Student: The target is a CPCC family cysteine-rich protein from Allisonella: MEEADRSHICPVCRKHKFKWFNASEECSVCGWIDDAVQEKYPDWGGCQNDMSLNEARKAYKEGRPIE

The starting antibody Fv is: VH: QVQLQESGAEVMKPGASVKISCKATGYTSTSSLMEWMKQRPGGGLEYIGEIEADDGSTYYNEKFKGKATFTADTSSNTAYMQLSSLTSEDSAVYYCARPDDNRMYWGQGTTLTVSS VL: DIELTQSPATLSVTPGDSVSLSCRASQSVGSSLHWYQQKSHEPPRLLIKYATHLQSGIPSRFSGSGSGTDFTLSINSVETEDFGMYFCGQVYNNLITFGGGTKLEIK

Predicted starting complex, target first:
């Protein structure tokens, strides 16, 4: 339960808890779409999100939109 | 071009330990992640776990906790997997794999034979 | 744990045939399902990520479809270089699991 709960928190903004695993939920705070592959491989783009997780984290900190 | 070179084949007795190495060259990403896979005779693949070489953090598939131990030497760009208390069920080909530049690169495999 | 069931276990075909390989998940994985090819004496390589995204350098005769629990890898007009093993894999909570594989062999 504990590890599953951690995997549901948005990895970009860390301010949103996703309700369901593998449901492609969009973060209401920053727009990141939950994607287990991009969390495991944070430099991969072109999955549920065009940006990689690393790119999205940078964009969020710089105030740019997540795509 | 990323290349992963694994250590050579091993023939071991039950109860022994073995350490398999995987040296990385040619990578372009800042990621230092190295994953390990087991492939049994007949083709079945299993994910063993991974190590982040830069900080030494590890993740293990529960099935392999106590069996596999990962280490890394960043000065030689080499990751290691030690398998302990070997049994015939450990006989397999073992691969290292590394994500880089939106791709997954695999070593050539290390064949381990455990024979009584 | 999520189990992936591949079928058939073996496909015997003639070059030029078109084939479909099945992967079924025990519970929904959304589109987080990947396909790997392993030729004889080679390590696996990624063909398709995220159910449908063909990797760079992979021939366009390969395609993937499906979501949720049922996924298909299609090969249009099999070539001799395509024979080998095909695996599906998925990621859940940092754990990778693989299907048992489908062997594509020459008839």

How does it sit?

Tutor: Every structure and effect here comes from comparing computed models, not from measurement. Numbering is sequential along each chain; antibody residues are marked heavy or light, and the rest are the target's.

Target K40 forms salt bridges with heavy E35 and E50 and a hydrogen bond with heavy Y47. Y41 nestles against heavy L33, E35, P99 and M104, the last also touching W44. Light Y50 lies against D35, C47 and Q48, light V91 against A36, V37 and K40, and light Y92 against F21.

Student: Is light H53K a favourable change for binding?

Tutor: Yes, it is predicted to be favourable, and this variant becomes the incumbent, the design to build on. The CDR-L2 histidine has no stable contact, whereas the longer lysine hydrogen-bonds to the C47 backbone. That apparently outweighs light H34 losing contact with V37.

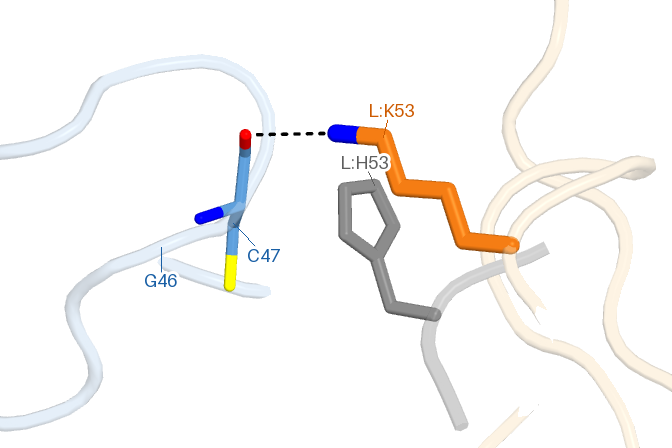
Light H53K beside target G46 and C47, with the old side chain gray, the new one orange and target residues blue. Only one of the repeated predictions is pictured each time, with dashes for its possible hydrogen bonds; some don't hold up in repeat predictions, and the text doesn't count them.

Student: Would heavy R103E count as affinity-maturing?

Tutor: No, predicted affinity stays about flat, so the incumbent stands. In CDR-H3, arginine grazes W44 and glutamate bonds to it through the backbone, but heavy Y47 and light V91 lose contacts, perhaps cancelling the gain.

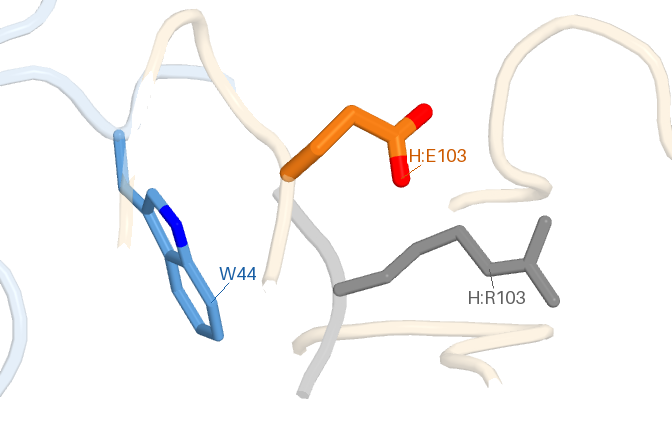
Heavy R103E beside target W44.

Student: In which direction does light N93D push binding?

Tutor: Nowhere much in the prediction, and it is not kept. Neither asparagine nor aspartate finds a steady partner from this CDR-L3 position.

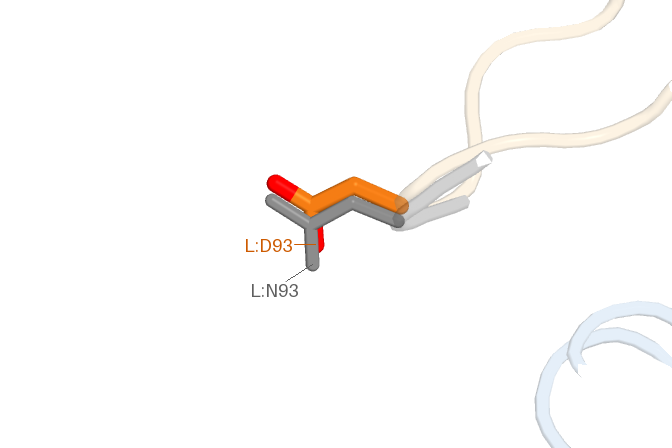
Light N93D, with no target residue close enough to draw.

Student: Could light G30S weaken the interaction?

Tutor: Unlikely; it is expected to stay similar. The CDR-L1 glycine brushes N22. Serine rests against A23, but light V91 loses a backbone hydrogen bond to N22, seemingly an even trade. Glycine stays.

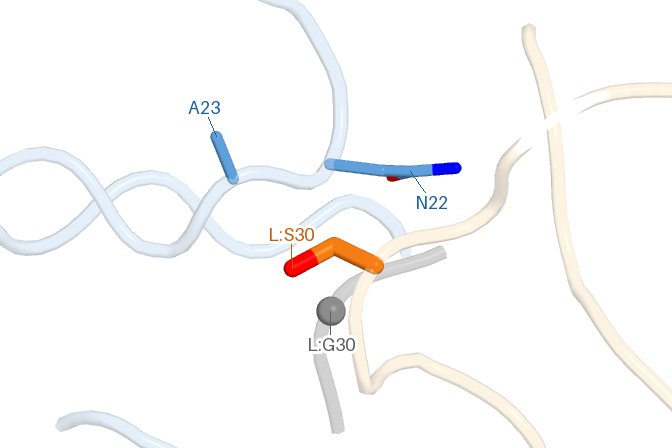
Light G30S near target N22 and A23.

Student: Is light V91P favourable?

Tutor: No, it is predicted to be unfavourable and is dropped. Valine in CDR-L3 contacts A36, V37 and K40 and bonds to N22 through its backbone; proline only skims V37 and Y41. Its rigid ring may distort the loop. Despite new W44 contacts, heavy Y47 lets go of K40 and light Y92 of F21.

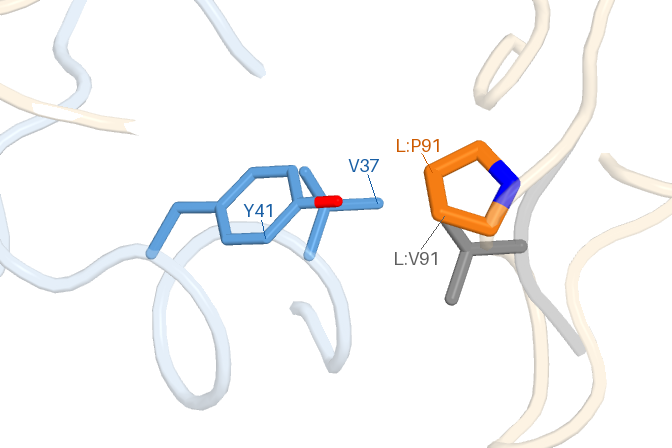
Light V91P near target V37 and Y41, with the old binder laid onto the new pose.

Student: Would light G30L with light S32I mature affinity?

Tutor: No, the pair erodes predicted affinity, and neither is kept. Both small CDR-L1 residues graze N22; leucine now presses on A23 and isoleucine on N22, while light V91 loses K40. The bulk may wedge the light chain away, though neither change is isolated.

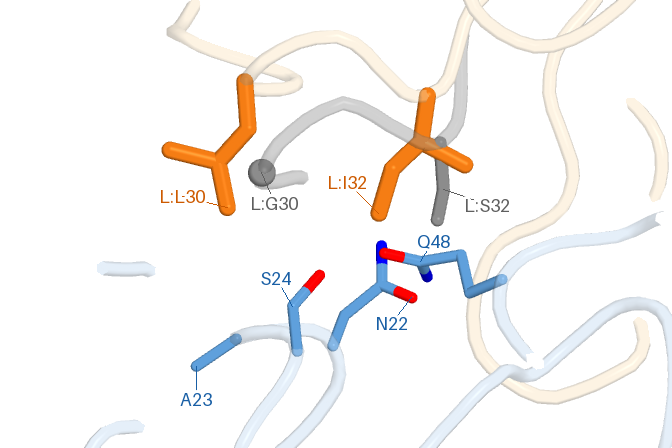
Light G30L and S32I near target N22, A23, S24 and Q48.

Student: Which way do heavy D101T, light V91T and light N93D together push binding?

Tutor: Upward, by prediction, and all three enter the incumbent. The pose shifts. Light T91 keeps K40 and trades valine's other contacts for Y41, heavy T101 brushes D43 where aspartate had no partner, and light D93 remains free.

Heavy D100 and R103 gain backbone hydrogen bonds to W44, and heavy N102 to D43, while K40 loses heavy Y47 and its salt bridge to heavy E35. Removing a negative charge may let CDR-H3 approach D43, but the credit belongs to the group.

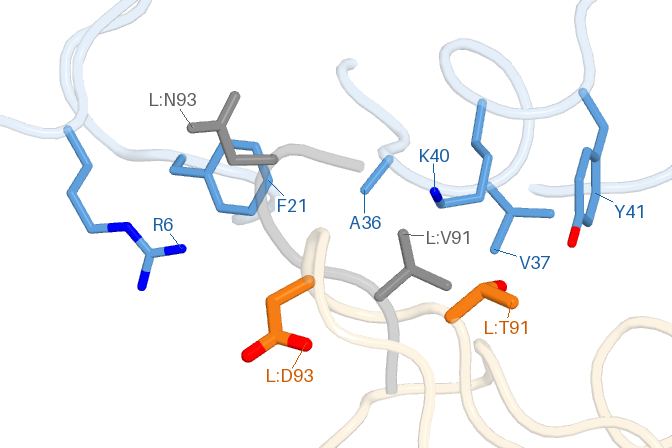
Light V91T and N93D with target R6, F21, A36, V37, K40 and Y41.

Student: Could heavy S31R with light S32D weaken the interaction?

Tutor: Yes, it is predicted to, so both serines stay. In CDR-H1, arginine swaps a faint touch on D43 for faint ones on E39, K40 and P42. Light D32 leans on V37, which serine only grazes, but brings its charge near D35, and light T91 loses K40. Repulsion is a plausible contributor.

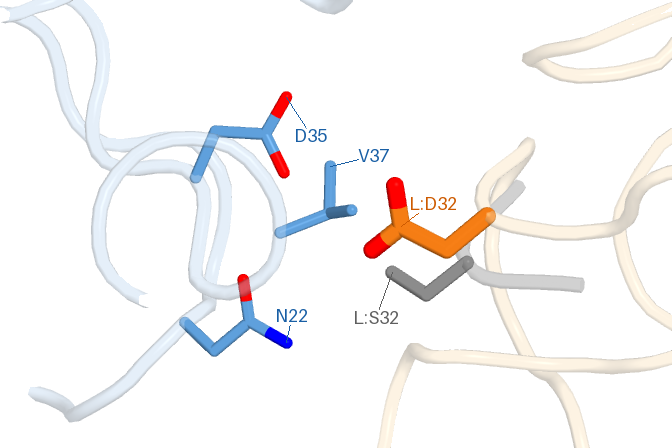
Light S32D near target N22, D35 and V37.

Student: Would you call light K49V favourable?

Tutor: No, it is computed to be unfavourable, and lysine stays. Both residues contact W44 from this framework position, but only lysine hydrogen-bonds to the G45 backbone. Valine's side chain cannot, and added packing by light Y50 and K53 apparently fails to compensate.

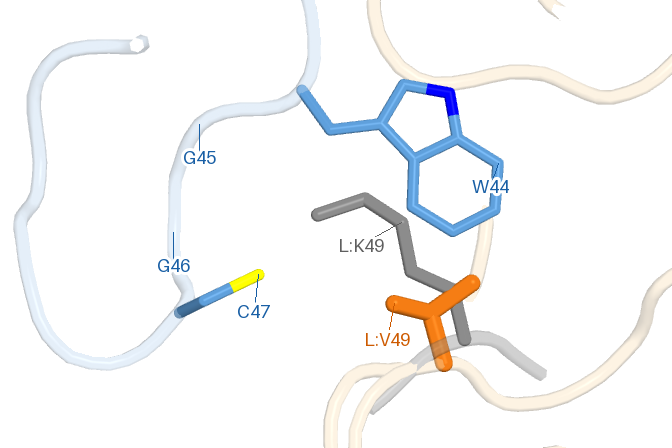
Light K49V beside target W44, G45, G46 and C47.

Student: Are heavy S29G and heavy R103E affinity-maturing together?

Tutor: Yes, predicted affinity rises, and both join the incumbent. Heavy 103 keeps its backbone bond to W44. Glycine gives up most of serine's contact with D43, but heavy T30 gains hydrogen bonds to D43 and N54, and heavy S31 settles against P42. Glycine's flexibility may let CDR-H1 fit more closely.

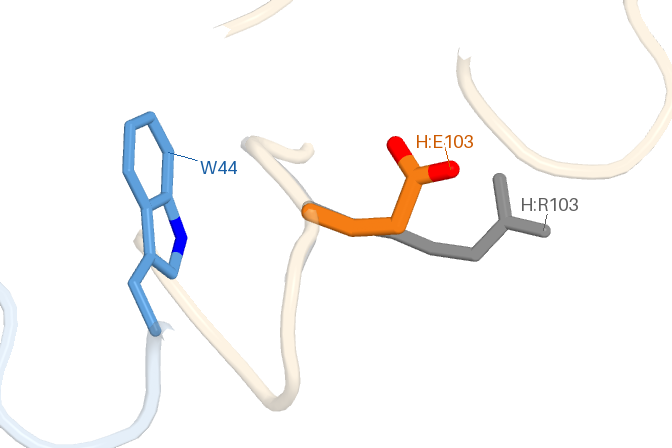
Heavy R103E next to target W44.

Student: Where do heavy P99E and light S32M push binding?

Tutor: Downward in the prediction, so both are discarded. Glutamate retains proline's contact with Y41 but crowds the like-charged D43, and heavy D100 loses its bond to W44. That may outweigh methionine's fuller contact with N22 and V37 and the restored salt bridge from heavy E35 to K40, though either change could be responsible.

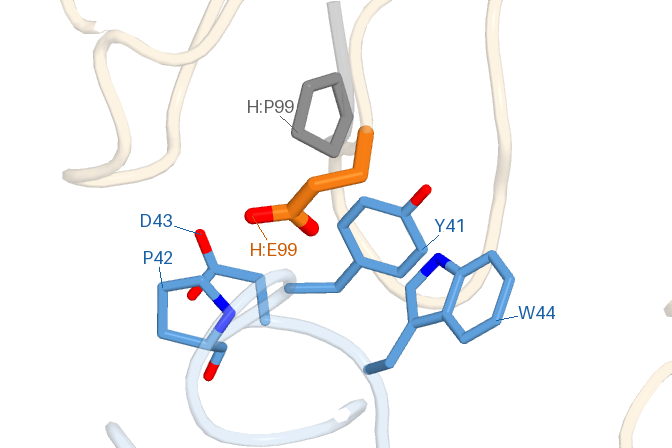
Heavy P99E near target Y41, P42, D43 and W44.

Student: Could light L95P weaken the interaction?

Tutor: Unlikely; it is expected to strengthen it, and this variant becomes the incumbent. Neither residue steadily touches the target, but the neighbours respond: light D93 gains a salt bridge to R6 and contact with F21, and light N94 hydrogen-bonds to K40. Proline probably holds CDR-L3 in a suitable shape.

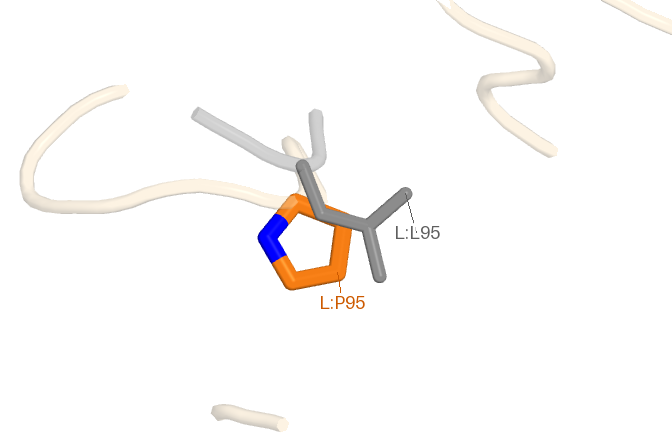
Light L95P, with no target residue near enough to show.

Student: Is light S32A a favourable change?

Tutor: It is predicted to be neutral, and serine stays. Serine skims N22 and V37, alanine just V37, so the hydroxyl seems to contribute little.

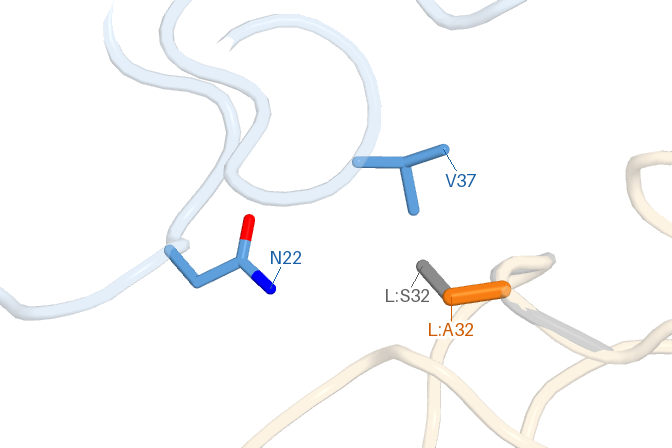
Light S32A near target N22 and V37.

Student: Would light Q55I mature affinity?

Tutor: No, computed affinity stays about level, and the incumbent holds. Neither CDR-L2 residue has a lasting contact, and a new bond from light K53 to the G46 backbone brings no evident benefit.

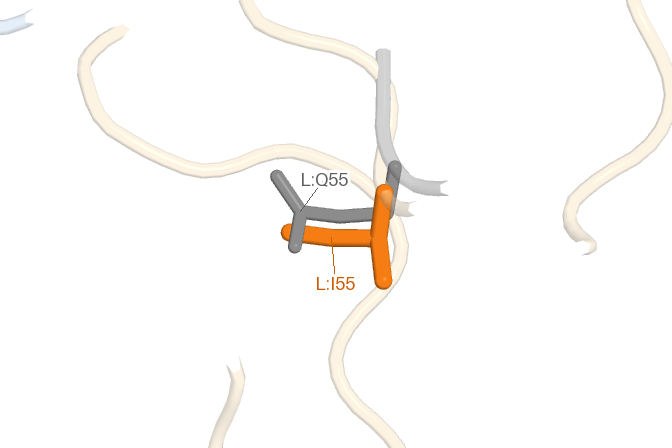
Light Q55I, with no target residue within drawing range.

Student: In which direction does light D93S move binding?

Tutor: Downward, as modelled, so aspartate stays. Serine loses the R6 salt bridge and the F21 contact, and light Y92 loses its backbone bond to N22. Aspartate, neutral when first tried, appears to matter once the loop presents it to R6.

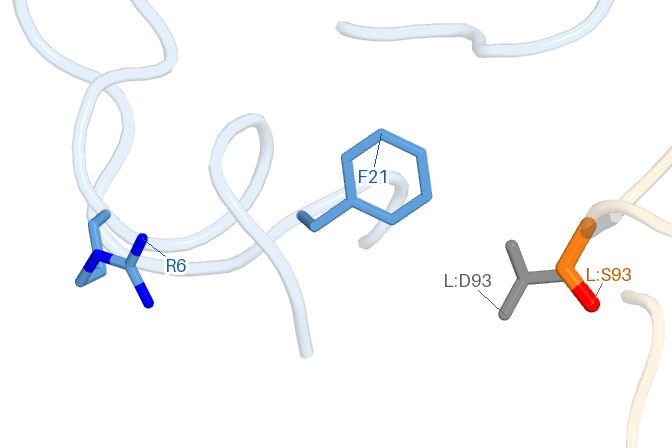
Light D93S near target R6 and F21.

Student: Could reverting with heavy E103R weaken the interaction?

Tutor: Unlikely; it is predicted to stay similar, and glutamate remains. Either residue bonds to W44 through its backbone, whatever its charge. This suggests that heavy S29G drives the earlier paired gain.

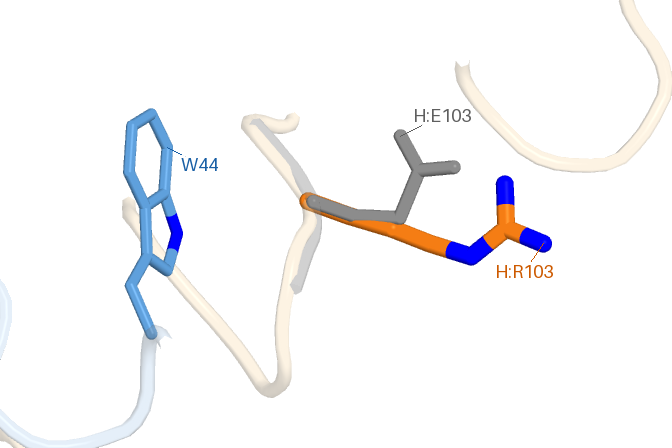
Heavy E103R beside target W44.

Student: Is light Y92Q favourable?

Tutor: No, the prediction is unfavourable, and tyrosine stays. It lies against F21 and N22, with a backbone bond to N22, whereas glutamine merely brushes N22 and A36. Light D93 also loses R6 and F21, so the ring probably helps position its neighbour.

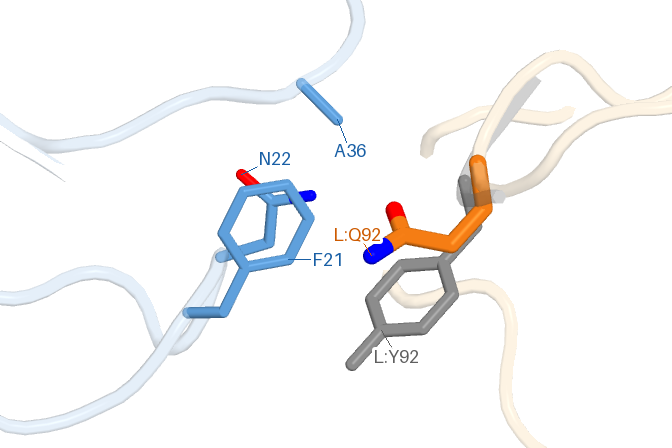
Light Y92Q near target F21, N22 and A36.

Student: Which design is best overall?

Tutor: The incumbent carrying heavy S29G, D101T and R103E with light H53K, V91T, N93D and L95P. It is predicted to bind far better than the start, with a confidently modelled interface: VH: QVQLQESGAEVMKPGASVKISCKATGYTGTSSLMEWMKQRPGGGLEYIGEIEADDGSTYYNEKFKGKATFTADTSSNTAYMQLSSLTSEDSAVYYCARPDTNEMYWGQGTTLTVSS VL: DIELTQSPATLSVTPGDSVSLSCRASQSVGSSLHWYQQKSHEPPRLLIKYATKLQSGIPSRFSGSGSGTDFTLSINSVETEDFGMYFCGQTYDNPITFGGGTKLEIK

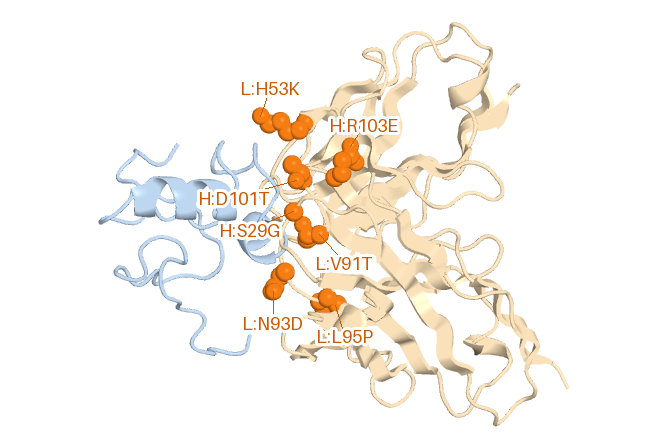
The final complex, with the target pale blue, the binder pale orange and side chains that differ from the start as orange spheres.

Student: What does this target want from a binder?

Tutor: The predictions favour a grip on the stretch from K40 to G45. K40 takes an acid at heavy E50, a polar partner at light N94 and packing from light I96. Y41 and W44 take largely nonpolar contact from heavy L33, P99 and M104 and light H34, L46 and T91, with heavy E35 hydrogen-bonding to Y41. The CDR-H1 and CDR-H3 backbones bond along D43 and W44, apparently helped by glycine at heavy 29 and perhaps an uncharged heavy 101.

On the light chain, they favour lysines at 49 and 53 that can reach the target backbone, an aromatic ring at 92 against F21, and an acid at 93 facing R6, supported by proline at 95. Light Y50 covers D35, V37, C47 and Q48.

They disfavour proline at light 91 and, less certainly because those changes come in pairs, bulk or negative charge at light 32 and an acid at heavy 99 beside D43.